Engineer: The target is the guanylate cyclase domain of the receptor-type adenylate cyclase GRESAG 4.1 from Trypanosoma brucei brucei: TLIFTDIESSTALWAAHPDLMPDAVAAHHRMVRSLIGRYKCYEVKTVGDSFMIASKSPFAAVQLAQELQLCFLHHDWGTNALDDSYREFEEQRAEGECEYTPPTAHMDPEVYSRLWNGLRVRVGIHTGLCDIIRHDEVTKGYDYYGRTPNMAARTE

The starting design is a 64-residue minibinder: MSEEYKRMRKKAIENGPDGGYYFNEEYDIIIDAKKRIIFVEGRKLVLSERSTLFFIRFIQRLNQ

In silico complex, binder last:
């Protein structure tokens, strides 16, 4: 089973926060590698902020993906700037794309804090024909089961 | 595997997404969204709220 990770909007974050990103990326790599070792997965390849990880089983891949999300959610990034930028990037994209609705920029702050903190890591699990799940797709799922009764448009 | 897994599999097949269950037969993955539990290869993992939403979307894409 193969696991692919990368940092959402990495290029834009580097442009906006060249003084913060070295430490943030270092923390990202440290946390990913610690979890790879802890859950007995294998780092196959790493290019920039993208990891390709092998696991012995689909269970190990699911376990790693959950622990990554929890680790990042609970990590003290020392700043709100990363989250502010992600929400700003969504607003900027919405100005340029009429069909785009910002998934997190207008989220209730209490809801936001339960789901997002700091760097956002996209995770894909390849146990056959798996897809990469983006943060906006997770948010649409929450709206379906959460506070918003309105079903979001299907992601293509 | 366990009796819990066998019971959960039966529930997931019988109730489906309307009951809050998400199942992929090919990879034998079961999610109980109300309890925030995933079964993978007959092994149970308790999920956070964030991970539950993530894996529900993952199963939905596998089933398309």

Where does it sit?

Analyst: Binder strands 3 and 4 cover target P58, F59, V62 and Q63. Binder helix 2 reaches target Q66, Q69, R114 and the hydrophobic L115, W116, V123 and I125. Every structure and outcome here comes from computation rather than measurement.

Engineer: What does M1L/Y27H/S51G do?

Analyst: Predicted binding is essentially unchanged, so the start remains the parent. In a binder loop, H27 hydrogen-bonds to target T127, where tyrosine packed. In helix 2, G51 gives up serine's hydrogen bonds to target Q66 and Q69, while binder R50 picks up Q69. These trades may cancel. Position 1 has no lasting contact.

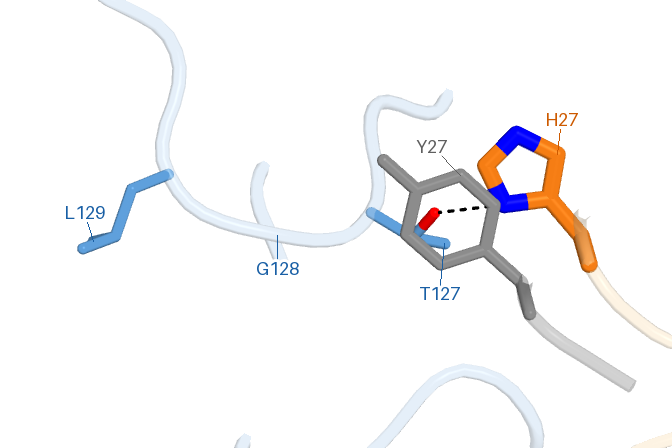
Y27H near target T127, G128 and L129, with the old side chain gray, the new one orange and target residues blue. The close-ups each come from a single predicted structure, whose polar contacts are dashed; a bond that most other predictions lack is treated as absent in the text.

Engineer: And V46P/S51G/R57E?

Analyst: This variant scores above the parent and replaces it. P46 in strand 4 keeps the backbone hydrogen bond to target Q66. G51 again loses serine's bonds as binder R50 gains one to target Q69, and binder F55 now rests against Q66. Position 57 only grazes the target before and after. The binder may seat better, but no single change can take credit.

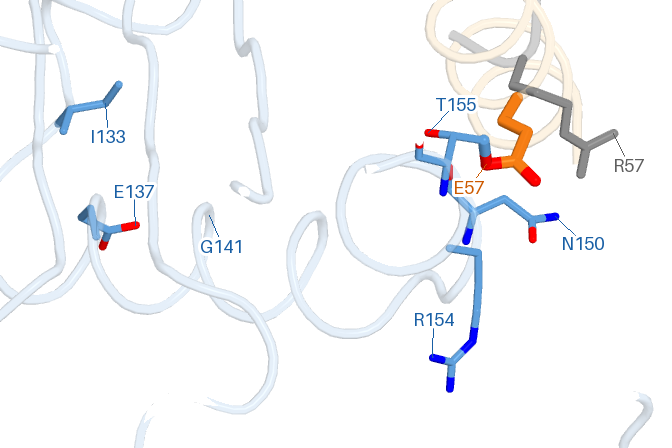
R57E with target E137, R154 and T155.

Engineer: How about P46H/R50N/F58V/R61F?

Analyst: Predicted binding is far weaker, and the parent stays. In its helix 2, R50 bonds to target Q69 and lies against L115 and W116, while binder F58 covers target I125 and M151. Shorter side chains plausibly cannot reach these partners. However, the variant has no reliable placement, and the changes at 46 and 61 could contribute.

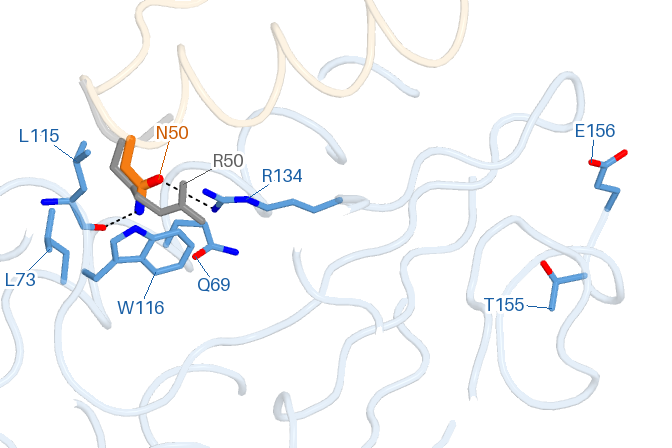
R50N with target Q69, L115 and W116.

Engineer: What comes of E14A/Y27H/I31L/R43E?

Analyst: It is predicted to improve binding and becomes the parent. H27 loses tyrosine's hydrogen bond to the target I125 backbone and only brushes T127. E43 in strand 4 leans on target F59 as arginine did, and positions 14 and 31 stay off the interface. The binder shifts, but the contacts do not explain the gain.

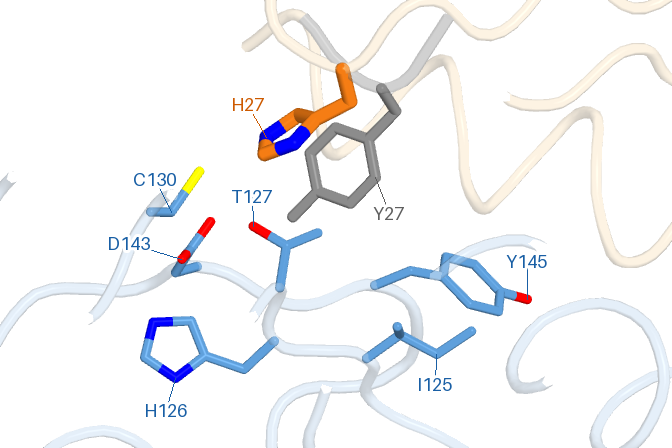
Y27H with target I125, H126 and T127.

Engineer: And M1L/N15L/I30V/F58L?

Analyst: It scores far below the parent and is dropped, with no dependable pose. Of these binder positions, only F58 contacts the target in the parent, at I125. Leucine is hydrophobic too, so the ring's size or flat face may matter, though that change is not isolated.

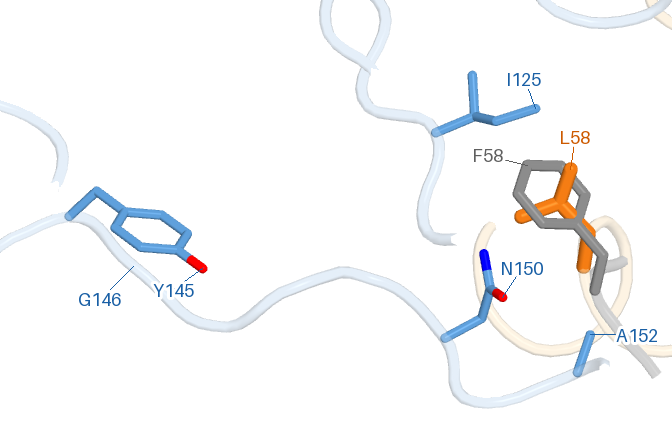
F58L with target I125, N150 and A152.

Engineer: What about G19D/I30V/Q60E?

Analyst: It scores level with the parent, which is kept. None of these residues holds a target contact, and new hydrogen bonds from binder H27 to the backbones of target N150 and M151 bring no net benefit. I30V is tolerated here, adding to the suspicion on F58L in the previous variant.

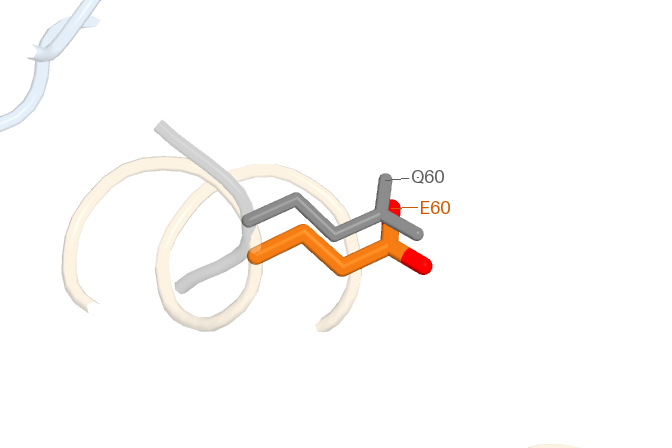
Q60E, with no target residue near enough to draw.

Engineer: How does E41K/E49V/F54L fare?

Analyst: It is predicted to impair binding severely and is discarded. In the parent, loop residue E41 touches target P58; in helix 2, E49 forms a salt bridge with target R114, and F54 lies against target Q69 and V123. Valine cannot pair charges, and leucine lacks the ring. Either could hurt, as could the charge reversal at 41, but the new pose is too uncertain to tell.

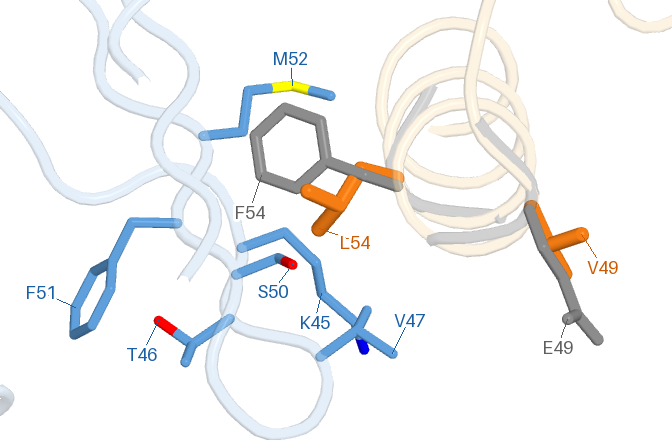
F54L and E49V near target K45, V47 and F51, with the old binder laid onto the new pose.

Engineer: And A14E/H27F/L53V?

Analyst: Predicted binding holds about steady, so the parent stands. F27 spreads over target I125, H126 and T127, while the shorter V53 in helix 2 nearly lets go of target L115. A gain may offset a loss. Position 14 remains out of contact.

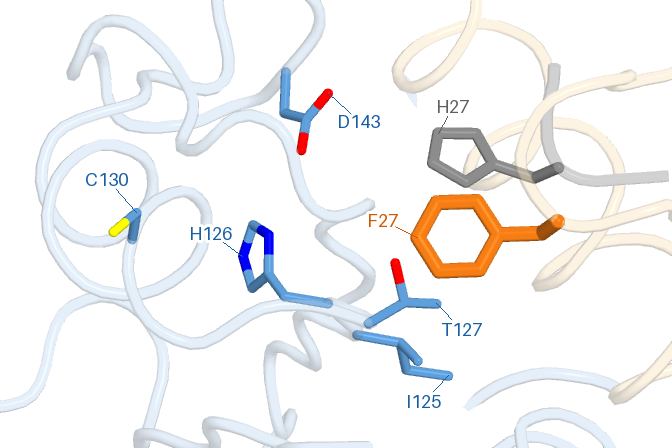
H27F with target I125, H126 and T127.

Engineer: What happens with E26D/F55I/R61S?

Analyst: This one scores far below the parent and is set aside. F55 in helix 2 sits against target V62 and Q66, whereas isoleucine scarcely reaches V62, and binder I38 loses V62 too. Uncovering that hydrophobic spot is a likely cost, despite new hydrogen bonds from binder S61 to the backbones of target E137 and V138. Position 26 makes no stable contact either way.

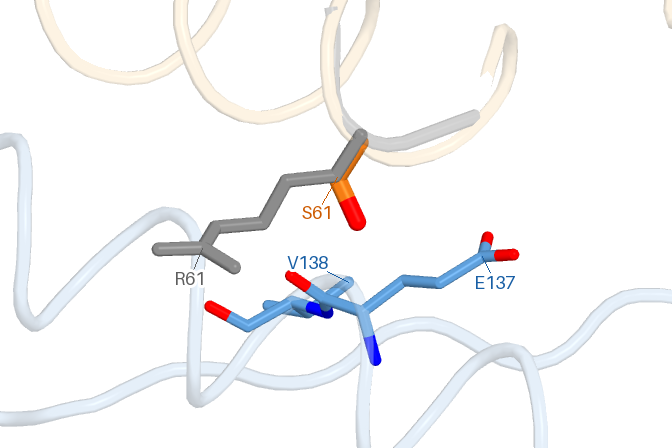
R61S with target E137 and V138, the old binder overlaid on the new pose.

Engineer: What does M8T/F23I give?

Analyst: Predicted binding is stronger, making this the new parent. Neither position 8 in helix 1 nor 23 in strand 1 engages the target, before or after. The pose moves, so an indirect effect through the binder's own packing is possible, but the contacts offer no explanation.

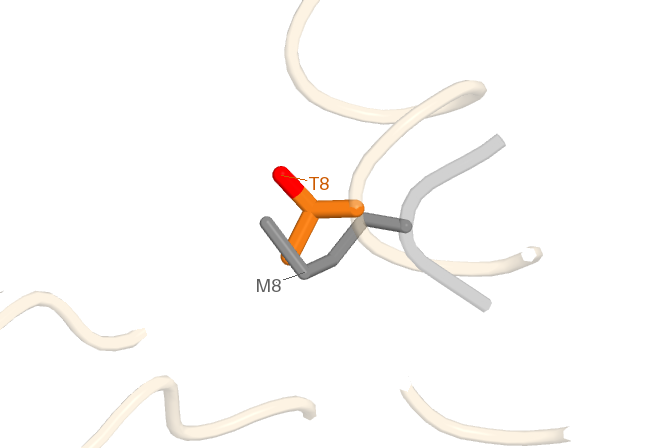
M8T, with no target residue within drawing range.

Engineer: And E26I/F58E?

Analyst: The pair is predicted to weaken binding greatly and is not kept. Loop residue I26 gains packing against target T155 and E156, but E58 only skims target I125, where the ring packed, and binder L53 leaves target L115. A carboxylate probably suits the nonpolar patch around I125 poorly, consistent with the other variants that replace F58.

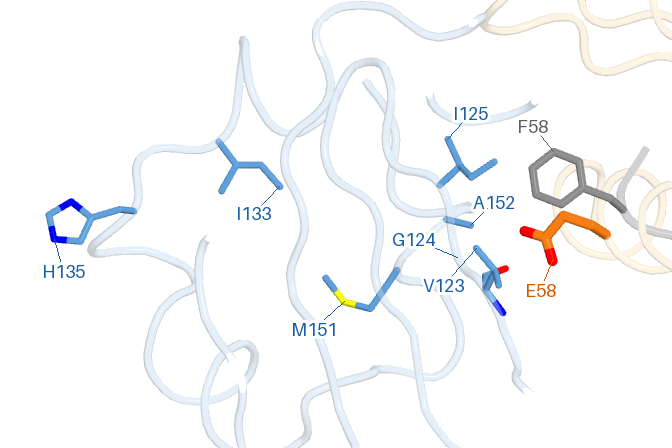
F58E with target V123, I125 and A152.

Engineer: How about M1L/D18E/I56S?

Analyst: It scores slightly above the parent and is carried forward. Loop positions 1 and 18 and helix position 56 have no persistent target contact in either form. Binder R50 gains packing against target Q69 and L73, which may account for the small advantage.

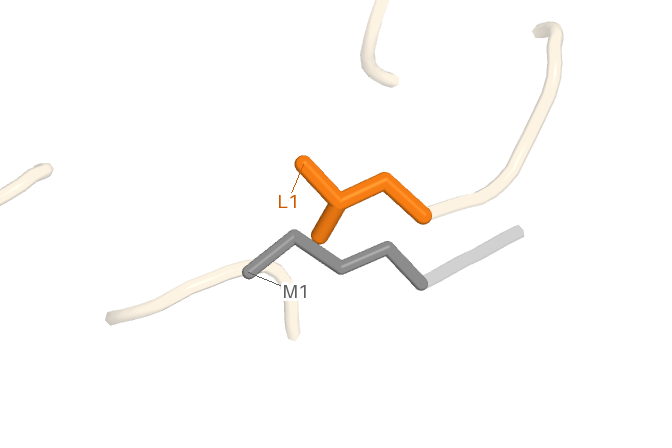
M1L, with no target residue close enough to show.

Engineer: What about I38E/L47H/R50A?

Analyst: Predicted binding is much weaker, leaving the parent in place. There, I38 in strand 3 covers target V62, loop residue L47 meets target Q66, and binder R50 bonds to target Q69 and the E156 backbone. The variant cannot be placed with confidence. Adding charge beside V62, making 47 more polar and truncating the arginine could each contribute.

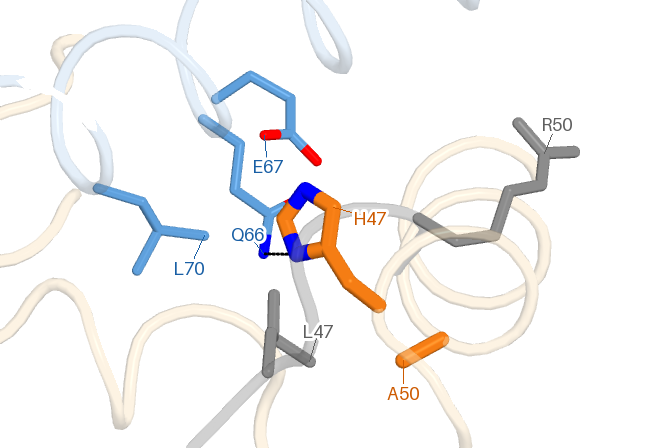
R50A and L47H near target Q66, E67 and L70, with the old binder superimposed on the new pose.

Engineer: And L47N/F55S?

Analyst: It scores far below the parent and is not adopted. Binder L47 and F55 both press against target Q66, and F55 also covers V62. Smaller polar side chains probably remove that packing, though no trustworthy pose emerges to show it.

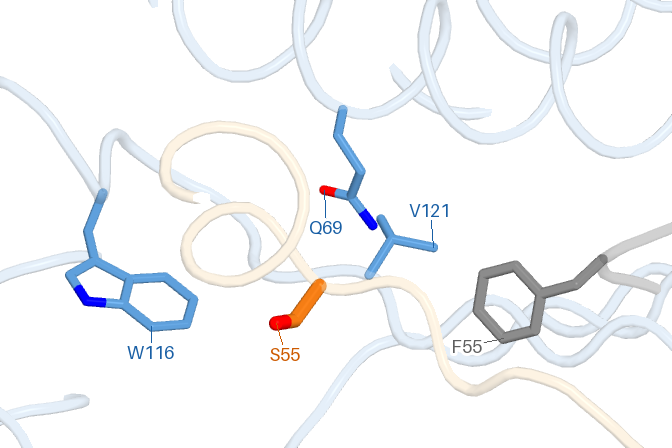
F55S with target Q69, W116 and V121.

Engineer: Which design is best overall?

Analyst: The one combining V46P/S51G/R57E, E14A/Y27H/I31L/R43E, M8T/F23I and M1L/D18E/I56S. It scores far above the start, with a confidently modelled interface: LSEEYKRTRKKAIANGPEGGYYINEEHDIILDAKKRIIFVEGEKLPLSERGTLFFSEFIQRLNQ

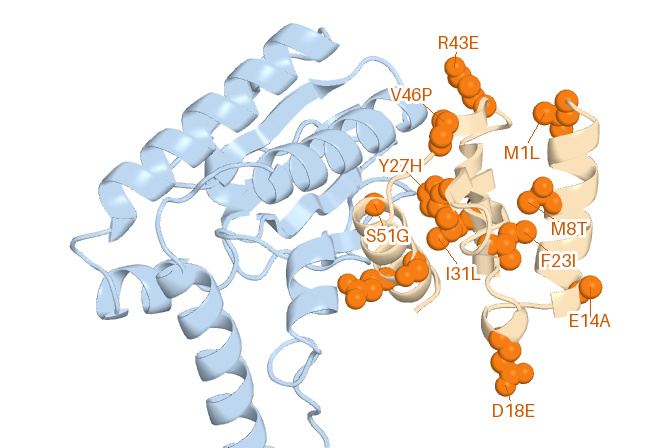
The final complex, with the target pale blue, the binder pale orange and side chains that differ from the start as orange spheres.

Engineer: What does this target want from a binder?

Analyst: The predictions favor hydrophobic cover for target P58, F59 and V62 from binder I38, V40 and L45. Target Q66 takes backbone hydrogen bonds from binder 46 and 48, plus packing from L47.

In helix 2, they favor aromatic rings: F54 against target Q69 and V123, F55 against V62 and Q66, and F58 against I125 and M151. An acidic residue at binder 49 pairs with target R114, and arginine at 50 bonds to target Q69 while lying along L73, L115 and W116. Binder position 27 accepts several ring types.

They disfavor shrinking the three phenylalanines, shortening R50, or putting polar groups at the hydrophobic contacts. The case is most consistent for F55 and F58, though every change comes in a group, so individual roles remain inferences.